Side-chain replacements in an antibody Fv modeled against a Salicibibacter MerR family regulator

The binder covered a patch near the N-terminal end of the target sequence, which came from a MerR family transcriptional regulator of Salicibibacter and may represent a single domain. On one side of the patch, helices presented arginine and lysine side chains. On the other, short strands and the loop between them offered a glutamate, polar amides and backbone groups.

Target sequence: MPLFSIRIVKDLTDLTPRQIRYYESHGFVTPARTEGNQRLFSFADVDRLLDIKQLTERGINMAGIKEVFRDRAEQEEKQSKAERERIETKRLHEQLRWEALNNAHAHKASMIQGQIAHFFH

Starting antibody Fv: VH: EVKLDETGGGLVQPGRPMKLSCVASGFTYTLKSYNWVRQSPEKGLEWVAQILIEDDEIETYYSDSVKGRFTISRDDSKSSVYLQMNNLRVEDMGIYYCTGLVDNILYWGQGTSVTVSS VL: DVVMTQTPLSLPVSLGDQASISCRSSQSALSSNGENFLRWYLQKPGQSPKVLIYKASNRASGVPDRFSGSGSGTDFTLKISRVEAEDLGVYFCSQSQGPSETFGGGTKLEIK

The predicted pose of the binder on its target:
């Protein structure tokens, strides 16, 4: 949700407008634009700029900052994908358990078992 | 009353320069952005350039058809915006409008005519 | 590159009729903050364009309520519920993308 003008972002981050535009040009933030083409930054944009400031203060250059954010995005995607798969596997296990208890669906239990082996391998 | 008044149009030979002016009057606030938009029978309405001020920083933008030849500038002490047009071509001819956006209201001037002919 | 396509090119009407004009964009007019930066204009002979509708559906000050805009994304419609003589002229849609504005080719509203 875009809320902040570049002036407010300057005050919140203690970055100059030139620095903020520089990071935008490198794709680190992509603020929304008003109909008059003025920048509006979200909370996430401000957080990203603060992260960049902190990394820069540690002496990390722009290439390193890009790599840090790339690695974080990849780890977040892996964790999100693993969580979705874990939830789906739990649901399949519950279904297989119910079908095994009923004993009338041995063929379906065998088919579901193959699906579960796929997730665990 | 609030208005935008364009001046500076006229007849010019291809390859020659021309400078357009736009004066904003009656506005309570300095306008953040100004645009030039042109209109011709062949191409209709076309955005030409924008000048934007954000936290005392000025940014300029140009359509690809005029980039490198036209320069937009502003003088807020005179409530004015300018379009310096260099190396004019026949395809640049048309009516040039100055526009400005304030609080969702887009103001248009009455336009100034630019004729490019040898 | 954004292309704005208006239909029809000419719209003959009788006074009192409803009129409907379509505008389609090759790229979504929906900005990242959820607003459609689409305008409708009326241009009468010898005059500059006048804004009728901004942000797809909001009437500009002084515009009668017989004008209404609708649509989102790539497809937009201007409706005039009861055409009056003062409504005749050429209608344009436009989409803003960053600093630039792309205009449709126009729709001439004229008497049958």
């Amino acid at each position: 949700m875009p809320l902040f003008s570049i002036r407010i972002v300057k005050d919140l981050t203690d970055l100059t407008p030139r620095q903020i535009r520089y990071y935008e040009s490198h794709g680190f933030v992509t603020p929304a634009r008003t109909e008059g083409n003025q920048r509006l930054f979200s909370f996430a944009d401000v957080d990203r700029l603060l992260d960049i400031k902190q990394l820069t203060e540690r002496g990390i250059n722009m290439a390193g900052i890009k790599e840090v954010f790339r690695d974080r995005a990849e780890q977040e995607e892996k964790q999100s994908k693993a969580e979705r798969e874990r939830i789906e596997t739990k649901r399949l296990h519950e279904q297989l358990r119910w079908e095994a208890l009923n004993n009338a669906h041995a063929h379906k239990a065998s088919m579901i078992q193959g699906q579960i082996a796929h997730f665990f391998h | 009353e609030v208005k935008l008044d364009e001046t500076g149009g006229g007849l010019v030979q291809p390859g020659r320069p021309m400078k357009l002016s736009c004066v904003a009057s009656g506005f309570t606030y300095t306008l953040k952005s100004y645009n030039w938009v042109r209109q011709s029978p062949e191409k209709g309405l076309e955005w030409v350039a924008q000048i934007l001020i954000e936290d005392d920083e000025i940014e300029t933008y140009y359509s690809d058809s005029v980039k490198g030849r036209f320069t937009i500038s502003r003088d807020d002490s005179k409530s004015s915006v300018y379009l310096q047009m260099n190396n004019l071509r026949v395809e640049d001819m048309g009516i040039y409008y100055c526009t400005g956006l304030v609080d969702n209201i887009l103001y248009w001037g009455q336009g100034t005519s630019v004729t490019v002919s040898s | 590159d954004v292309v704005m396509t208006q239909t029809p090119l000419s719209l003959p009407v009788s006074l009192g009729d409803q009129a409907s004009i379509s505008c389609r964009s090759s790229q979504s007019a929906l900005s990242s903050n959820g607003e459609n930066f689409l305008r409708w204009y009326l241009q009468k002979p010898g005059q500059s364009p006048k804004v009728l509708i901004y942000k797809a559906s909001n009437r500009a000050s002084g515009v009668p309520d017989r004008f209404s805009g609708s649509g989102s994304g790539t497809d937009f419609t201007l409706k005039i519920s009861r055409v009056e003589a003062e409504d005749l002229g050429v209608y344009f849609c436009s989409q803003s993308q960053g600093p630039s504005e792309t205009f449709g080719g126009g729709t001439k509203l004229e008497i049958k």

Binder residues are labeled HC for the heavy chain or LC for the light chain, and numbering is sequential along each chain shown. All structures and binding effects described here were computed, and none was checked by experiment.

In the starting model, acidic residues of CDR-H2 faced the target's basic side chains. HC Glu54 and HC Glu59 formed salt bridges with target Arg21 and Arg39, while HC Asp55 paired with target Lys10. HC Gln50 hydrogen-bonded to target Asn37. The target's Glu35 formed a salt bridge with LC Arg39 and lay against LC Phe37, LC Lys55 and HC Leu101. Each variant was compared with its parent, the best design available at the time, beginning with this one.

HC Glu54Asp/Asp55Trp with LC Phe37His was predicted to destabilize the complex. In the parent, HC Glu54 supplemented its salt bridges with a hydrogen bond to the backbone of target Arg39 and contacts with target Ile6 and Gln38. Aspartate has less reach, tryptophan cannot supply the charge that paired with target Lys10, and histidine is more polar than the phenylalanine that lay against target Thr34 and Glu35. Any of these could have mattered, but the variant gave no reliable binding geometry to inspect.

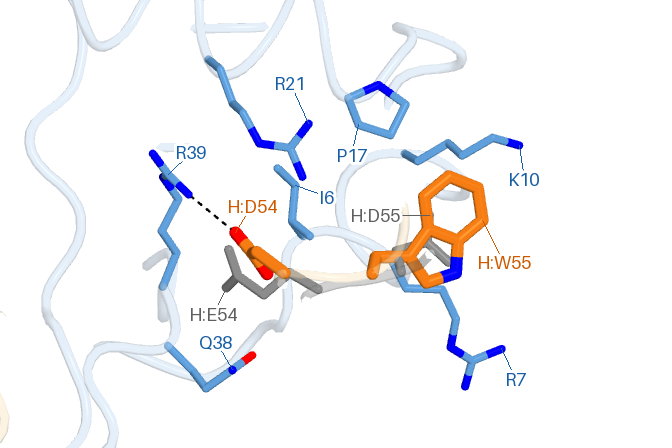
HC Glu54Asp/Asp55Trp near target Ile6, Lys10, Arg21 and Arg39, with old side chains in gray, new ones in orange and target residues in blue. Only one of the repeated predictions is pictured each time, with dashes for its possible hydrogen bonds; the description keeps to bonds found in a majority of the models.

Combining HC Glu59Trp with LC Phe37His was expected to hurt. The variant could not be placed on the target with confidence. Tryptophan removed a carboxylate that had engaged target Arg21 and Arg39, a plausible cost, although the light-chain histidine may also have contributed.

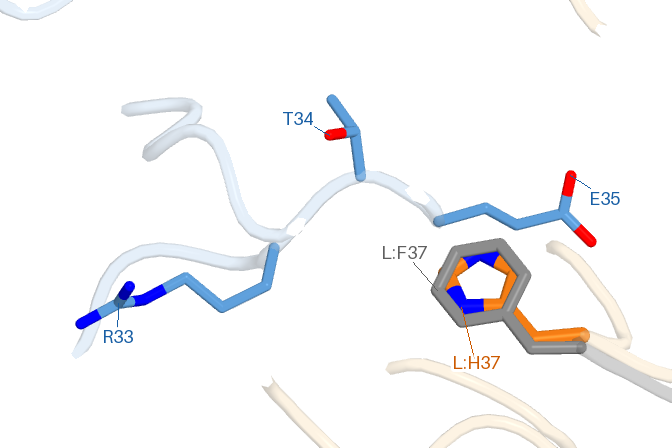
LC Phe37His beside target Arg33, Thr34 and Glu35.

HC Glu54Ile with LC Phe37Tyr was predicted to be very harmful. Again, no dependable arrangement emerged. Isoleucine could reproduce neither the glutamate's salt bridges nor its hydrogen bond to the target backbone, making it a likelier cause than the hydroxyl added to the light-chain ring. The starting design remained the parent.

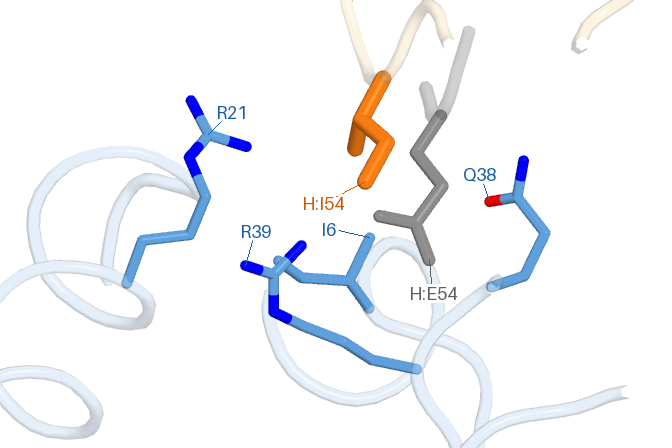
HC Glu54Ile with target Ile6, Arg21, Gln38 and Arg39.

The pair LC Asn33Ile/Ser96Lys was predicted to stabilize the complex, and it became the new parent. In CDR-L1, isoleucine kept the contact with target Pro2 and offered a more hydrophobic partner for its ring. In CDR-L3, serine had only grazed target Glu35, whereas the longer lysine lay against that residue and hydrogen-bonded to its backbone. HC Leu52 also gained contact with target Asn37 and LC Ser32 with target Ala32, while LC Lys55 lost contact with target Glu35. Either replacement could have supplied the benefit.

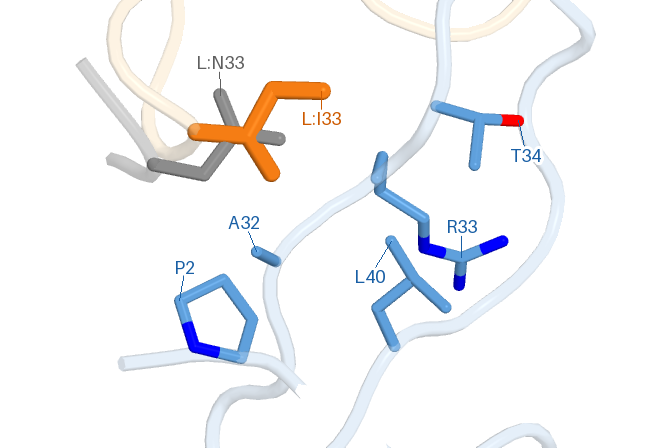
LC Asn33Ile near target Pro2, Ala32, Thr34 and Leu40.

LC Phe37Lys/Arg39Tyr/Lys96Asn was predicted to destabilize the complex severely. All three original side chains had touched target Glu35, and together the replacements removed an aromatic surface, the arginine of the salt bridge and the lysine's reach. The new lysine at LC position 37 apparently did not compensate, though the modeled placement was too uncertain to show why.

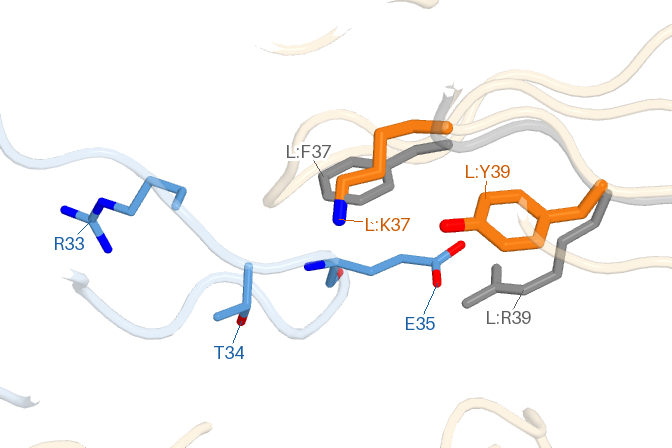
LC Phe37Lys/Arg39Tyr near target Arg33, Thr34 and Glu35, with the variant laid onto the parent's pose.

HC Glu54Asp with LC Ile33Phe/Lys96Arg was expected to hurt. The aspartate retained contact with target Gln38 but lost the glutamate's interactions with target Ile6, Arg21 and Arg39. The arginine at LC position 96 stayed against target Glu35 without the backbone hydrogen bond. Meanwhile, LC Phe33 spread from target Pro2 across Ala32, Arg33, Thr34 and Leu40. Broader packing was therefore not enough to rescue this combination, and the shortened acid suggested that reach mattered as well as charge at HC position 54.

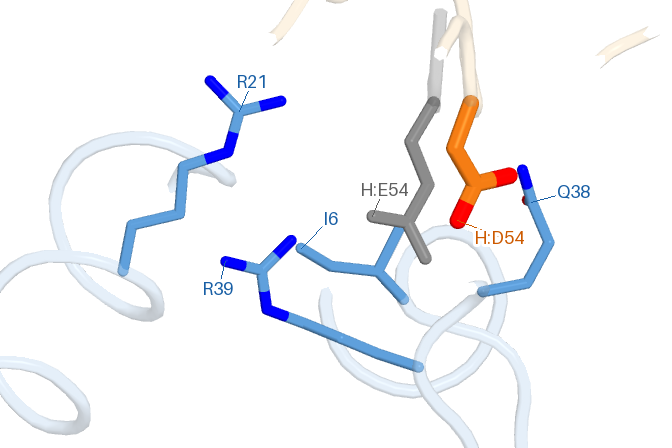
HC Glu54Asp with target Ile6, Arg21, Gln38 and Arg39.

A harmful effect was predicted for HC Leu101Ile with LC Ser32Phe. In CDR-H3, isoleucine touched target Glu35 just as leucine had. The phenylalanine, despite its size, made less contact with target Ala32 than serine did. LC Ile33 also lost target Pro2, and LC Lys96 lost its backbone hydrogen bond. The large ring may have unsettled CDR-L1, although an effect of the altered branching at HC position 101 could not be excluded.

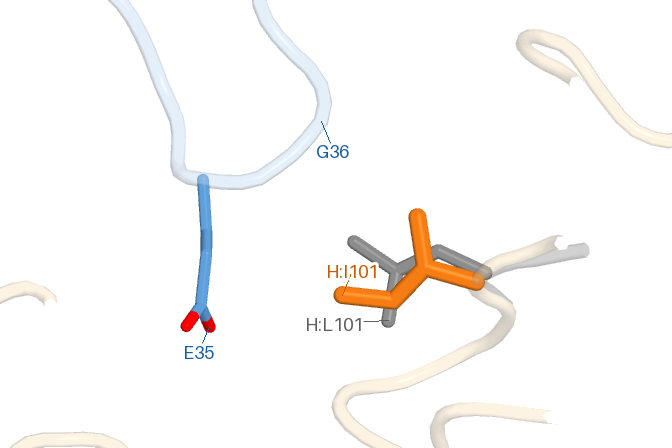
HC Leu101Ile beside target Glu35 and Gly36.

HC Glu54Asp/Glu59Val with LC Arg39Asn was expected to hurt badly. It shortened one acid facing target Arg21 and Arg39, removed another, and eliminated the positive charge paired with target Glu35. Weakening charge pairing on both sides of the patch could explain the result, but no trustworthy bound structure was obtained.

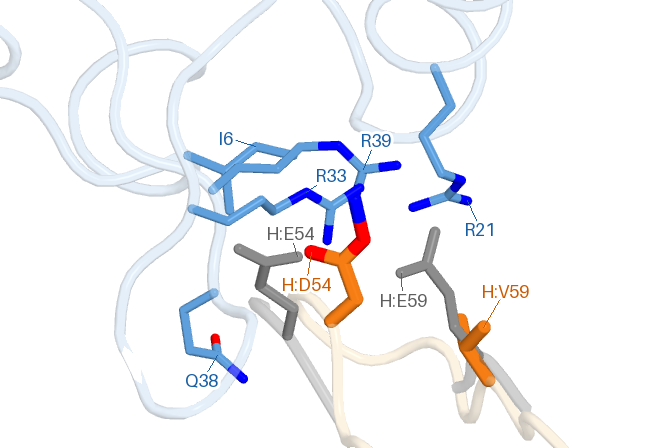
HC Glu54Asp/Glu59Val near target Arg21, Arg33, Gln38 and Arg39.

LC Ser32Gly/Pro99Ala was predicted to be helpful and was carried forward. Both replacements reduced direct contact: glycine only brushed target Pro2 and Ala32, and alanine scarcely reached target Asn37, against which proline had rested. Across the interface, the backbone of HC Ile53 gained a hydrogen bond to target Gln38 and HC Asp55 reached target Ile6, while HC Lys32 lost contact with Gln38. Greater freedom in the light-chain loops may have let the Fv settle differently, but the local contacts did not explain the gain.

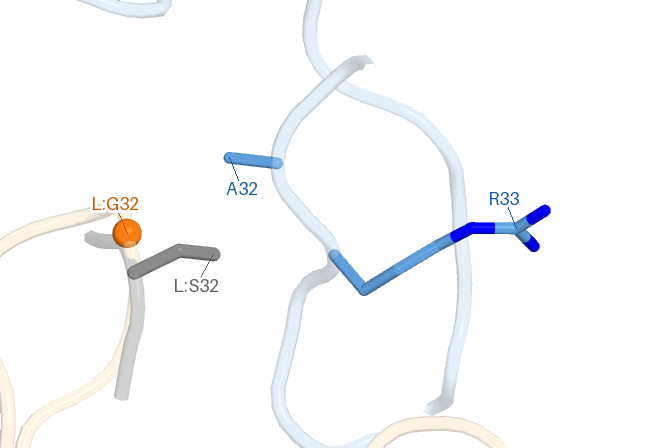
LC Ser32Gly beside target Ala32 and Arg33.

HC Asp55Arg with the reversion LC Gly32Ser was predicted to destabilize the complex. Arginine kept contact with target Ile6 and Arg7 and extended to Pro17, but it put a positive charge near target Lys10, where aspartate had formed a salt bridge. The restored serine touched the target only lightly, and the backbone hydrogen bond from HC Ile53 disappeared. Charge repulsion was a reasonable explanation, though the variant also undid part of the preceding improvement.

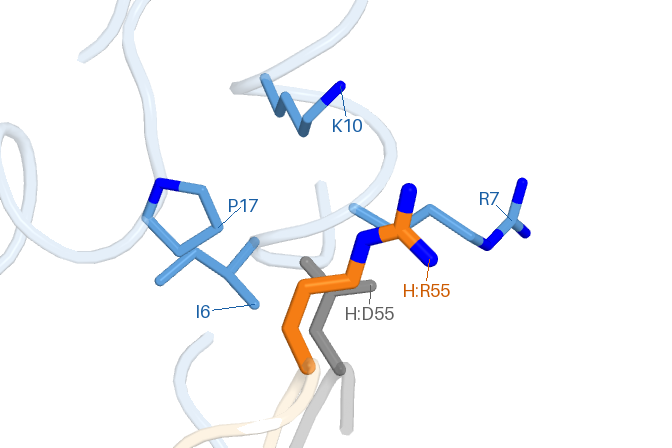
HC Asp55Arg with target Ile6, Arg7, Lys10 and Pro17.

HC Tyr29Ser/Leu52Asn/Ile53Lys was expected to help, and this variant took over as the parent. Leucine had simply rested against target Asn37, whereas asparagine hydrogen-bonded to that residue's backbone and to target Gln38. HC Lys53 kept the backbone hydrogen bond made by isoleucine, and HC position 29 had no persistent target contact before or after. HC Glu57 gained a salt bridge with target Arg21, and HC Lys32 returned to target Gln38. Matching a small amide to this polar surface was the most direct explanation, although the asparagine was not tested alone.

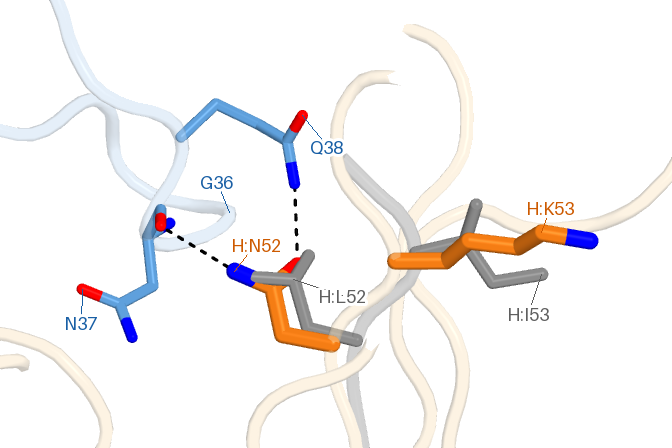
HC Leu52Asn/Ile53Lys near target Gly36, Asn37 and Gln38.

HC Lys32Pro/Val102Leu was predicted to be harmless but offered no clear gain, so the parent was kept. Proline gave up most of the lysine's contact with target Gln38, and the backbone hydrogen bond from HC Lys53 was lost. Neither residue at HC position 102 engaged the target consistently. The lost contacts thus appeared dispensable in this setting.

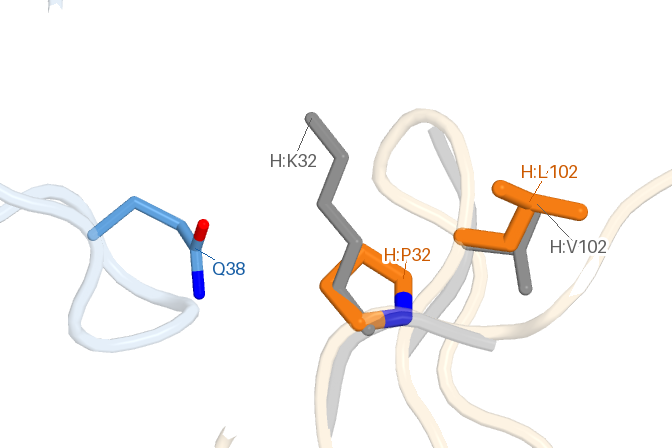
HC Lys32Pro/Val102Leu with target Gln38.

Little change in stability was predicted for HC Asp55Glu/Leu101Met with LC Phe37Tyr. Glutamate preserved the parent's salt bridges with target Arg7 and Lys10 and added contact with Ile6 and Pro17. Methionine still lay against target Glu35, and tyrosine added hydrogen bonds to the backbone of target Arg33 and Glu35. Possibly offsetting these gains, HC Lys53 lost its hydrogen bond, while LC Ile33 shifted from target Pro2 to Leu3. The variant was not adopted, but its tolerance of tyrosine strengthened the suspicion that HC Glu54Ile had caused the earlier large loss.

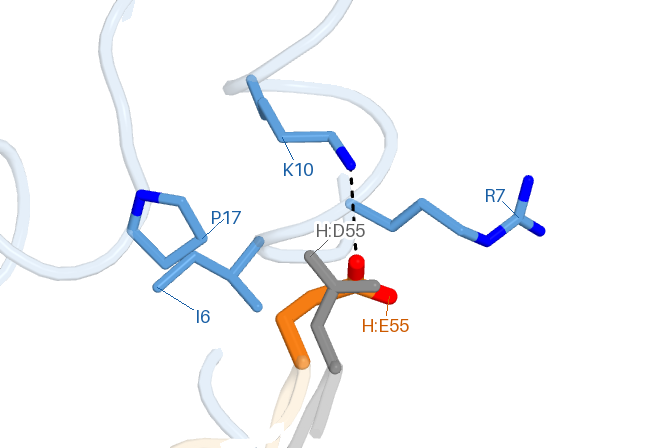
HC Asp55Glu with target Ile6, Arg7, Lys10 and Pro17.

HC Thr30Ile/Ile58Asp was expected neither to help nor to hurt, and the parent was retained. Neither position made lasting contact with the target in either form, although HC Lys32 lost its packing against target Gln38 and HC Glu57 its packing against Arg21. An extra acid in CDR-H2 brought no evident benefit where it had no basic partner.

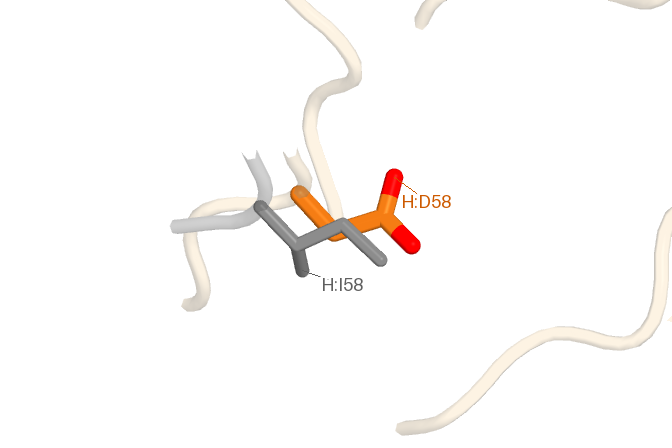
HC Ile58Asp, with no target residue close enough to be drawn.

HC Gln50Arg/Asn52Leu was predicted to be harmful. Arginine lost the glutamine's hydrogen bond to target Asn37 and only skimmed target Glu35, Gly36 and Asn37. Leucine lay against target Asn37 and Gln38 but could not make the asparagine's hydrogen bonds. The HC Lys53 hydrogen bond and HC Glu57 salt bridge also disappeared, and new hydrogen bonds from HC Tyr61 and LC Lys96 to target Asn37 evidently did not make up the difference. The result was consistent with a preference for neutral amides here, without separating the two positions.

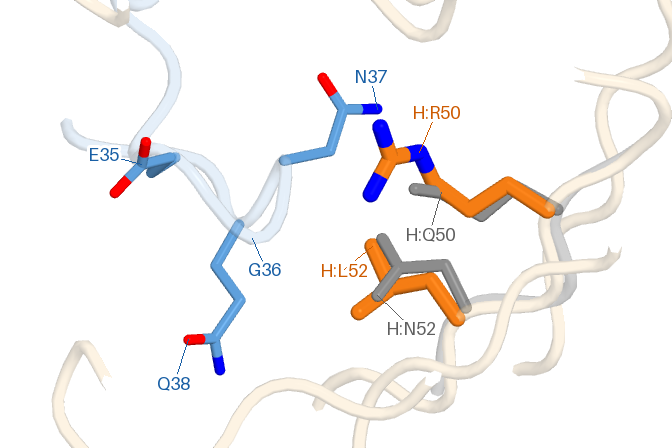
HC Gln50Arg/Asn52Leu near target Glu35, Gly36, Asn37 and Gln38.

The best design overall carried HC Tyr29Ser/Leu52Asn/Ile53Lys and LC Ser32Gly/Asn33Ile/Ser96Lys/Pro99Ala. It was predicted to form a far more favorable complex than the starting Fv, with moderate confidence in the modeled interface.

Final antibody Fv: VH: EVKLDETGGGLVQPGRPMKLSCVASGFTSTLKSYNWVRQSPEKGLEWVAQINKEDDEIETYYSDSVKGRFTISRDDSKSSVYLQMNNLRVEDMGIYYCTGLVDNILYWGQGTSVTVSS VL: DVVMTQTPLSLPVSLGDQASISCRSSQSALSGIGENFLRWYLQKPGQSPKVLIYKASNRASGVPDRFSGSGSGTDFTLKISRVEAEDLGVYFCSQKQGASETFGGGTKLEIK

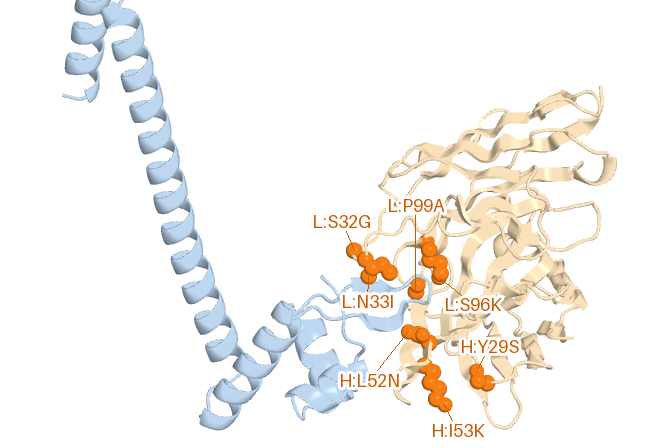
The whole final complex, with the target in pale blue, the binder in pale orange and side chains that differ from the start as orange spheres.

For this target, the predictions favored an acidic CDR-H2 facing target Arg7, Lys10, Arg21 and Arg39. That meant full-length glutamate at HC 54, glutamates at HC 57 and 59, and either aspartate or glutamate at HC 55. Target Asn37 and Gln38 were best served by the amides of HC Gln50 and HC Asn52. Around target Glu35, the favored arrangement combined LC Arg39 for the salt bridge, LC Lys96 for reach, phenylalanine or tyrosine at LC 37, and leucine or methionine at HC 101. LC Ile33 provided a hydrophobic partner for target Pro2 and Leu40, with small residues favored at LC 32 and 99. Because every variant contained several replacements, each preference remained an inference. The models argued most consistently against shortening HC Glu54, removing or reversing the charges at HC 54, 55 and 59, or replacing LC Arg39, and added packing did not compensate in variants that lost those charge pairs.